Target, a bacterial nuclear transport factor 2 family protein: MDPLARLTALADIANLVARRCRSLDAQDWDGYAACHTSDVVSWAIGSEQGVEEPTRGIEAVVAFLREQLAGATTVHHVHSPEISLTTDATARGTWAMEDRLWWTADGQERWLHGFGHYEETYEKHDGHWLIASRRLVRTRVDRG

Starting nanobody, numbered sequentially along its chain: EVQLVESGGGLVQAGGSLRLSCVASGITFRRSLMAWYRQPPGNERDWVATIAASLTKYADSVKGRFTVSRDNAKNTLYLQMNSLEPEDTATYYCWDWWEDIWGQGTLVTVSS

The predicted pose of the binder on its target:
């Protein structure tokens, strides 16, 4: 692959992942969905207990997130990516990530601060990179 | 006050069925991401099933035999257990991901 084309793909994938995080925190579900393939496979919960079946399809993923995050404030930050192209149209990435969630339960503010990594694959469709799979691997979750 | 209370455990012969309940108070049940776990005598807790509003997931060892469901009007999570085997003997717990709270558990004993 041409070196400039390779660097451009890496930059486009980084922008894609950033846009997903921003869309998620804005609860912009159309923007969030647009970052993914229609048949995306997602392990979104990142259970501390180590077991999770994936959610398949962007509609199911959005339905889950919309319901779980209703009324919550979220901040998802990602950093330190390791991105590699596997073909001209496929790639993989590992991102360090943190999330912070706030909500109200029984009249009191509750919070969660999670730590871990996203392990992802990407596909280029019609000139645009999209997230094809995403696994959240949690290393720690603090709550209060 | 947030609280989870399980019930419905008991003694049952292999091949039998039981339905467990978990009544939740003080949480926003529609938002809840809840799960059933079980702890066999002398062993670690094992994941059994997870439910959110639009989806359910199961451990391989219980697929096709157990069904998790919920009744939002009653703030109650259910585990229907069919075709029970002696290996299903355990204390069953419900758990809420958002609050990270556990119920006190309900004992299920499956005799051969």

Every structure and binding outcome here is a computed prediction, and none comes from experiment.

## Trial 1

S32W+W97F+E99Y, in CDR1 and CDR3 of the starting design, is expected to enhance affinity. W32 keeps the backbone hydrogen bond to target Q68, and F97, like the larger tryptophan, packs against target L112 and bonds through its backbone to target R143. Y99 trades a salt bridge with target R110 for a backbone bond to it and packing on target A105. Added nonpolar contact may outweigh the lost charge pair, though no edit is isolated. This design becomes the template.

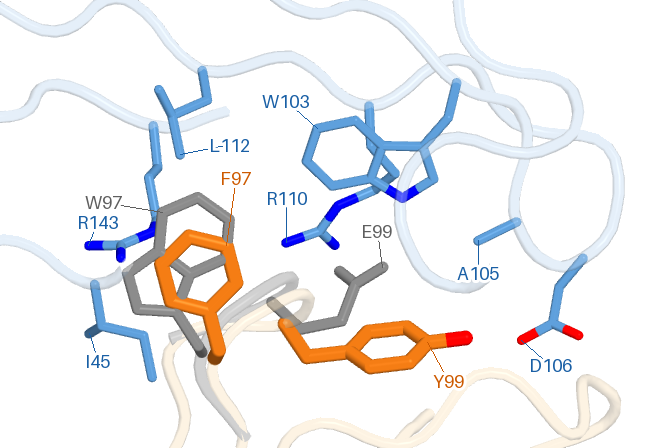
W97F and E99Y near target A105, R110, L112 and R143, with old side chains gray, new ones orange and target residues blue. Only one of the repeated predictions is pictured each time, with dashes for its possible hydrogen bonds; some don't hold up in repeat predictions, and the text doesn't count them.

## Trial 2

With R31S+A52F, predicted affinity falls sharply, and no reliable bound structure emerges. In the template, R31 of CDR1 hydrogen-bonds to the backbone of target Q68 and A70, while A52 of CDR2 rests against target F64. Serine probably lacks the reach for those bonds, and phenylalanine may crowd the target's helix. The template stays.

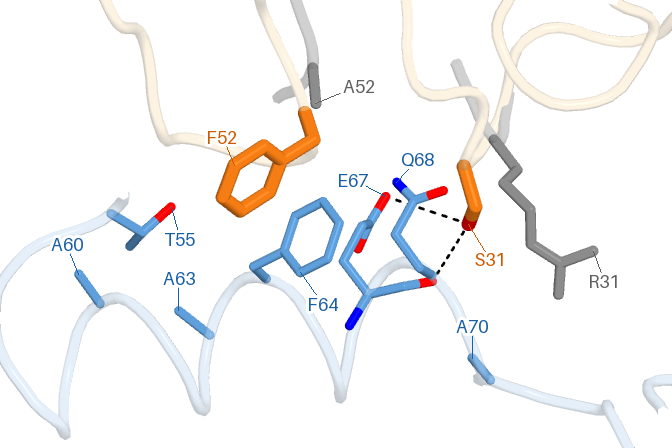
A52F and R31S beside target F64, Q68 and A70.

## Trial 3

S54T+F97V is expected to hurt badly, leaving the binder's placement uncertain. S54 in CDR2 bonds to target E67 through both backbone and side chain. Threonine retains the hydroxyl but adds a branch, while valine at 97 is probably too short to replace the ring against target L112. Neither edit is kept.

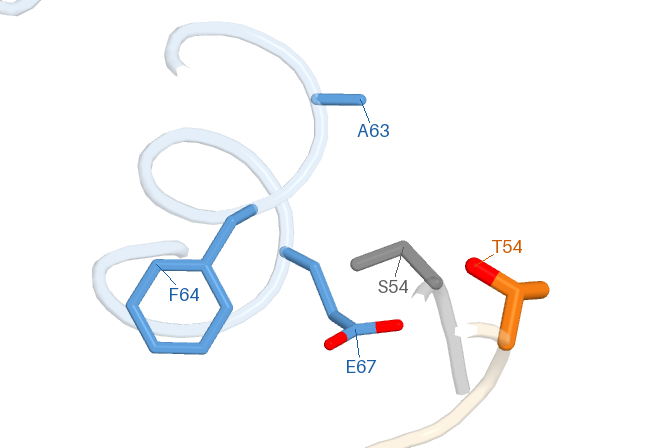
S54T near target F64 and E67, with the variant laid onto the template's pose.

## Trial 4

Predicted affinity drops steeply with Y58M+W98S, and the complex cannot be modelled with confidence. Y58 in CDR2 bonds to target E53 through its backbone, which methionine could also do. W98 in CDR3 hydrogen-bonds to target Q68 and packs against Q68, L101 and W103. Serine cannot fill that space, making it the likelier cause. Both edits are dropped.

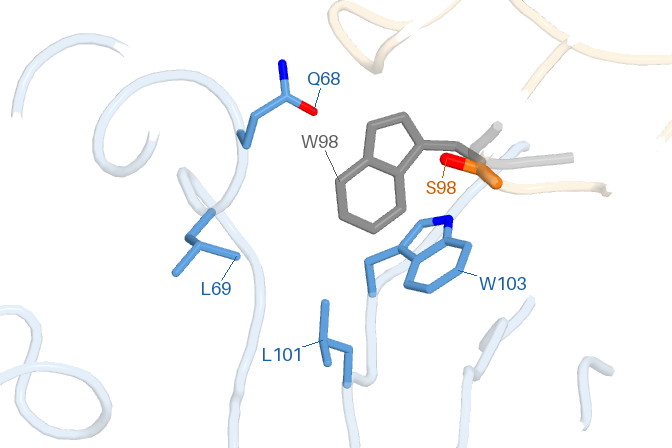
W98S among target Q68, L69, L101 and W103.

## Trial 5

A52G+F97W+Y99E is expected to reduce affinity greatly and yields no dependable pose. Glycine removes the CDR2 methyl group that meets target F64. The other two edits restore the starting CDR3, giving up the tyrosine that lies on target A105. That reversal may matter, but the effects cannot be separated. The template is unchanged.

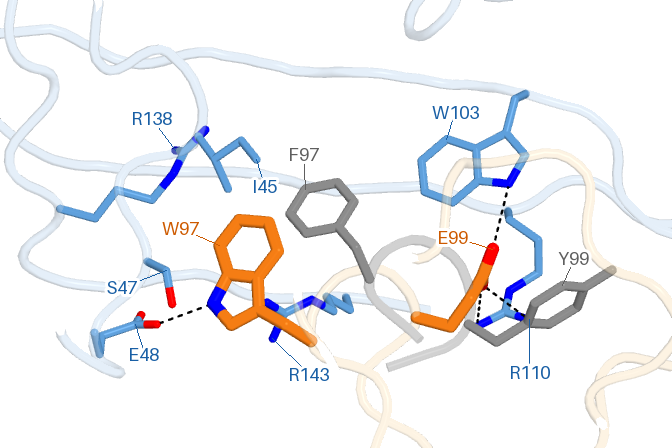
F97W and Y99E near target I45, W103, R110 and R143.

## Trial 6

For T28I+F97L, predicted affinity falls a long way, with no trustworthy complex to inspect. Isoleucine lacks the hydroxyl that lets T28 in CDR1 hydrogen-bond to target D106. Leucine keeps position 97 hydrophobic, but may fit target L112 less well than a flat ring does. The pair is discarded.

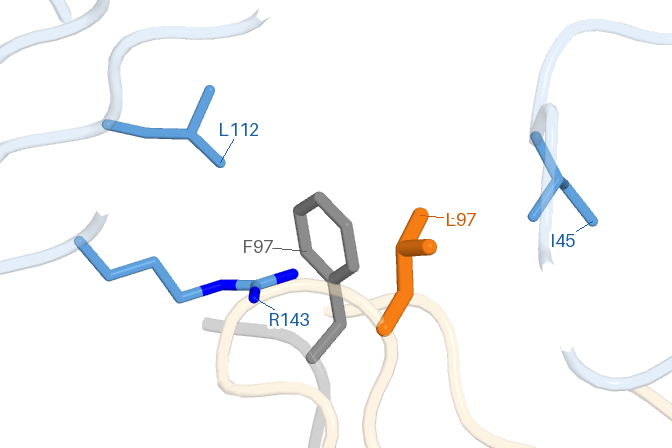
F97L beside target I45, L112 and R143.

## Trial 7

L33F+A53F+D100E is expected to hurt severely, and the binding mode becomes uncertain. L33 in CDR1 packs against target I45 and F64, and the backbone of A53 in CDR2 bonds to target E67, so two new rings may overcrowd this face. In CDR3, glutamate keeps the charge that pairs D100 with target R143 but extends its reach. None is carried forward.

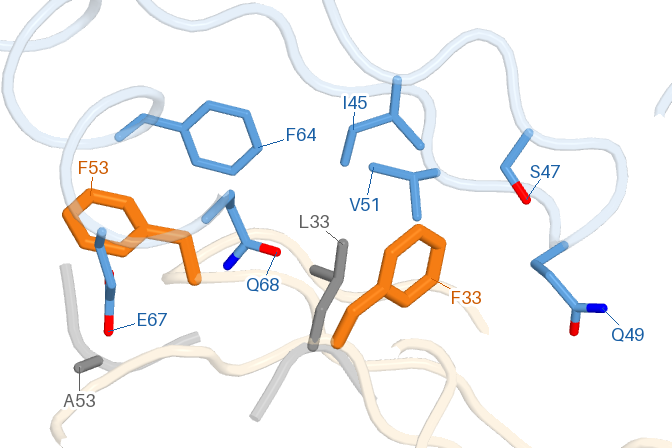
L33F and A53F near target I45, F64, E67 and Q68.

## Trial 8

T50F+F97W brings a large fall in predicted affinity. In CDR2, T50 only grazes target I45 and V51, whereas F50 packs on I45. W97 also reaches I45 while keeping its contacts with target L112 and R143. Binder R70 gains a salt bridge to target E67, but binder A53 and S54 lose hydrogen bonds to E67, and Y37 loses one to target Q49. The added bulk seems to displace the binder, and the template stands.

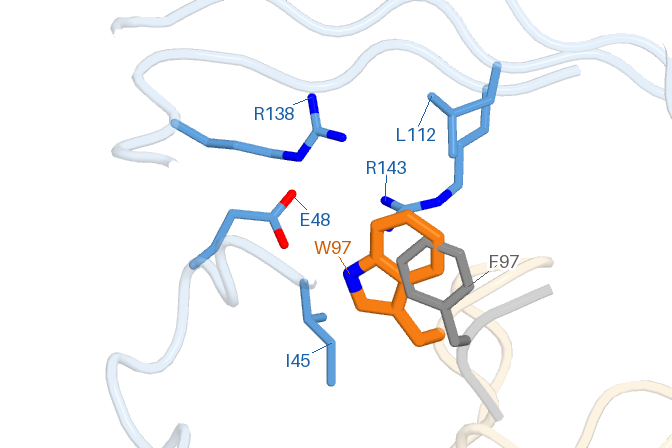
F97W near target I45, L112 and R143.

## Trial 9

Predicted affinity rises with A53G+K57L, both in CDR2. L57 still packs on target E53, without the lysine's hydrogen bonds to target E53 and T55. Binder positions 53 and 54 also lose their bonds to target E67, while F97 gains packing against target Q49 and R143. A slimmer CDR2 may let CDR3 settle closer, and exposed hydrogen bonds can be worth little because water competes for them. This is the new template.

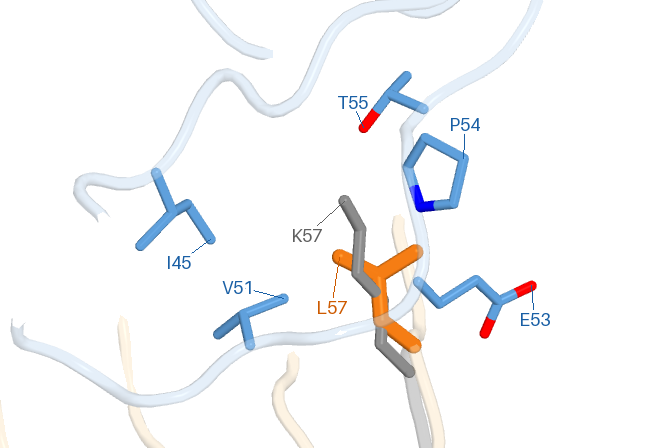
K57L beside target V51, E53, P54 and T55.

## Trial 10

G26F+L57K is expected to reduce affinity substantially. The restored lysine recovers its hydrogen bonds to target E53 and T55, but neighboring Y58 loses its backbone bond to E53. In CDR1, F26 only brushes target D106, as glycine did. The result fits a preference for leucine at 57, although replacing a flexible glycine could also strain CDR1. Neither edit is retained.

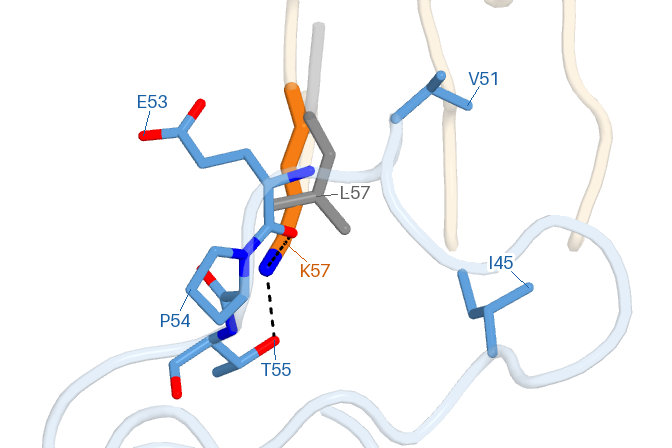
L57K beside target E53, P54 and T55.

## Trial 11

F29Q+R31H+Y58R is expected to hurt. In CDR1, Q29 loses a marginal contact with target T104, and H31 loses the arginine's packing on target Q68 and its bonds to the backbone of Q68 and A70. R58 preserves the backbone bond to target E53. Arginine's length and hydrogen-bond donors look like the main loss, consistent with the trial containing R31S. The template remains.

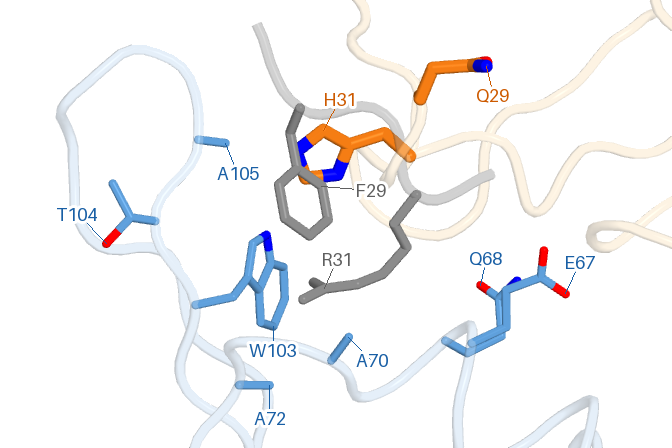
R31H and F29Q near target Q68, A70 and T104.

## Trial 12

With W32S+L33I in CDR1, predicted affinity falls heavily. S32 no longer makes the backbone bond to target Q68. I33 packs on target I45 and Q68 as well as F64, but W98 loses its packing on Q68 while gaining target L112, and F97 loses its packing on target R143. These CDR1 changes apparently disturb the seating of CDR3, and they are set aside.

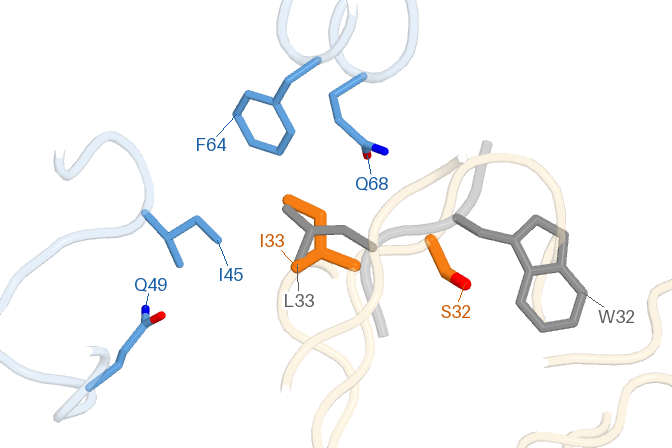
L33I and W32S near target I45, F64 and Q68.

## Trial 13

L33V+L55R is expected to reduce affinity by a wide margin. Both leucines, in CDR1 and CDR2, pack against target F64 in the template. V33 meets target I45 instead, and R55 hydrogen-bonds to target T55. Binder W32 also loses its bond to target Q68, and framework W47 its packing on target G50 and E52. New contacts by W98 seem not to offset the lost hydrophobic cover of F64, so the leucines stay.

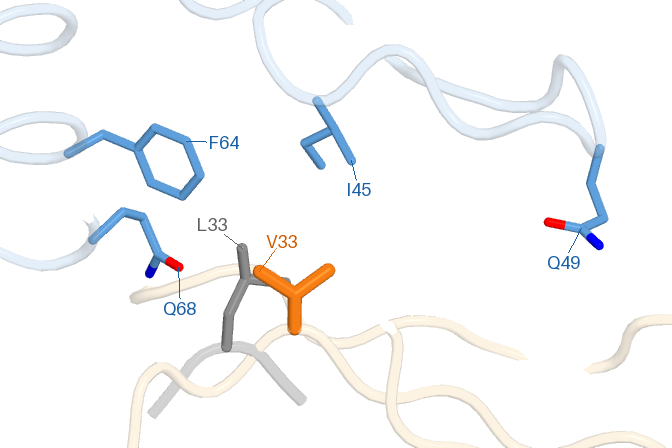
L33V near target I45, F64 and Q68.

## Trial 14

Predicted affinity drops sharply with T28N+A52F, and no convincing complex forms. T28 packs against and bonds to target D106, a fit that asparagine may not reproduce. Phenylalanine again replaces the small residue facing target F64. Two large losses with A52F suggest limited room there, though both involve a second edit. The template is kept.

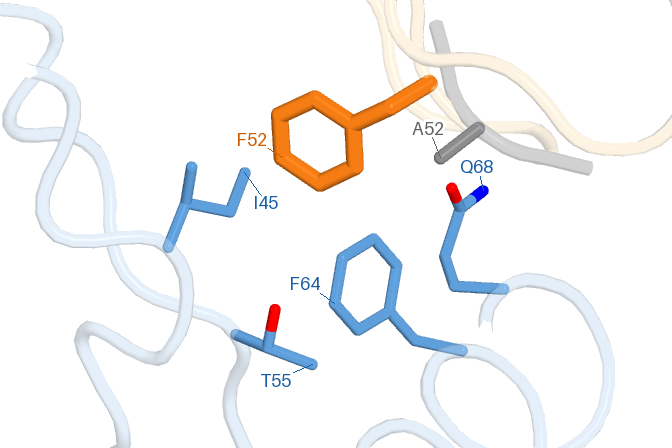
A52F near target T55, F64 and Q68.

## Trial 15

A52G+S54R, both in CDR2, is expected to help. G52 gives up alanine's packing on target F64 and only skims F64, E67 and Q68. R54, like the serine, hardly contacts target E67, so the contacts do not explain the gain. Greater loop flexibility or long-range attraction to the acidic E67 might contribute. The loss in trial 5 evidently did not rule out glycine at 52. This variant becomes the template.

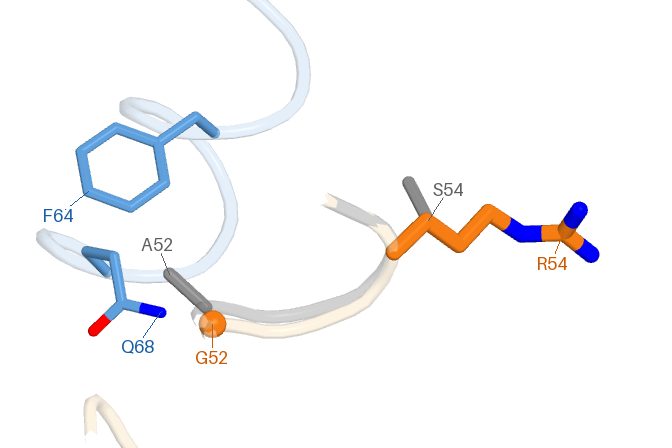
A52G and S54R near target F64 and Q68.

## Trial 16

G52L+F97L+D100K is expected to hurt greatly, leaving no reliable pose. Leucine adds bulk at 52, close to the target's helix, and at 97 it removes the ring lying against target Q49, L112 and R143. K100 replaces the salt-bridge partner of target R143 with a like charge. Any of these could be responsible, and none is kept.

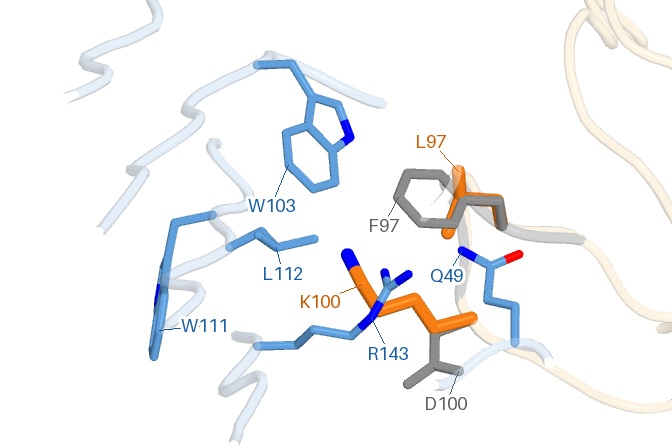
F97L and D100K near target Q49, L112 and R143, with the variant laid onto the template's pose.

## Trial 17

With T28Q+L33I+F97L, predicted affinity falls far, and the binder cannot be placed confidently. T28 makes only slight contact with target D106 in this template. Suspicion therefore falls on the altered side-chain shape against target F64 and the missing ring against target L112, since L33I and F97L both appeared in earlier losses. The template stays.

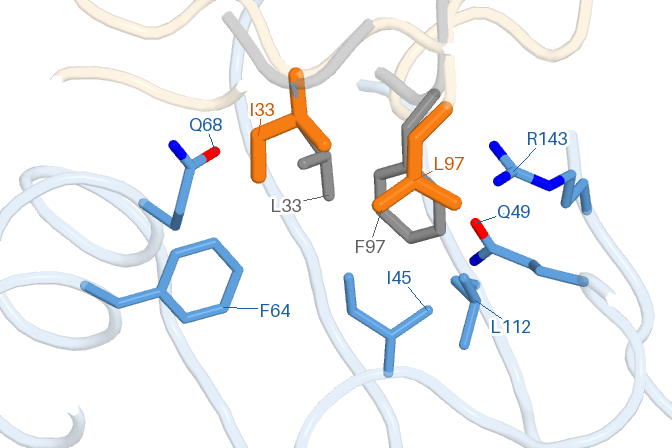
F97L and L33I near target F64, L112 and R143, with the variant laid onto the template's pose.

## What the predictions favor

The best design comes from trial 15 and carries S32W+A52G+A53G+S54R+K57L+W97F+E99Y. Its interface is modelled confidently, and its predicted affinity is far above that of the starting design.

Final sequence: EVQLVESGGGLVQAGGSLRLSCVASGITFRRWLMAWYRQPPGNERDWVATIGGRLTLYADSVKGRFTVSRDNAKNTLYLQMNSLEPEDTATYYCWDFWYDIWGQGTLVTVSS

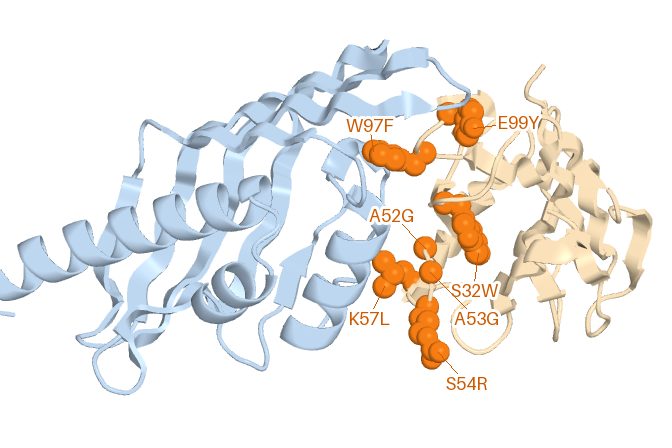
The whole final complex, with the target pale blue, the binder pale orange and side chains that differ from the start as orange spheres.

Because edits always came in groups, preferences at single positions are inferences. The predictions favor an aromatic CDR3: F97 against target Q49, L112 and R143, W98 against target Q68, L101 and W103, and Y99 against target A105 and D106. Beside them, the short, acidic D100 pairs with target R143.

Along the target's helix, they favor leucines at binder 33 and 55 to cover F64, a long hydrogen-bond donor at 31 for the backbone of Q68 and A70, and W32, whose backbone bonds to Q68. CDR2 does best with glycines at 52 and 53, arginine at 54 and leucine at 57. The backbone of binder Y58 and framework Y37, W47 and K63 hold the target's stretch from Q49 to E53.

The changes to avoid are bulky residues at binder 50, 52 and 53, aliphatic replacements for F97, shrinking R31 or W98, disturbing the leucines on target F64, and a positive charge facing target R143. Extra contacts at one position are not expected to help when they unseat the rest of the interface.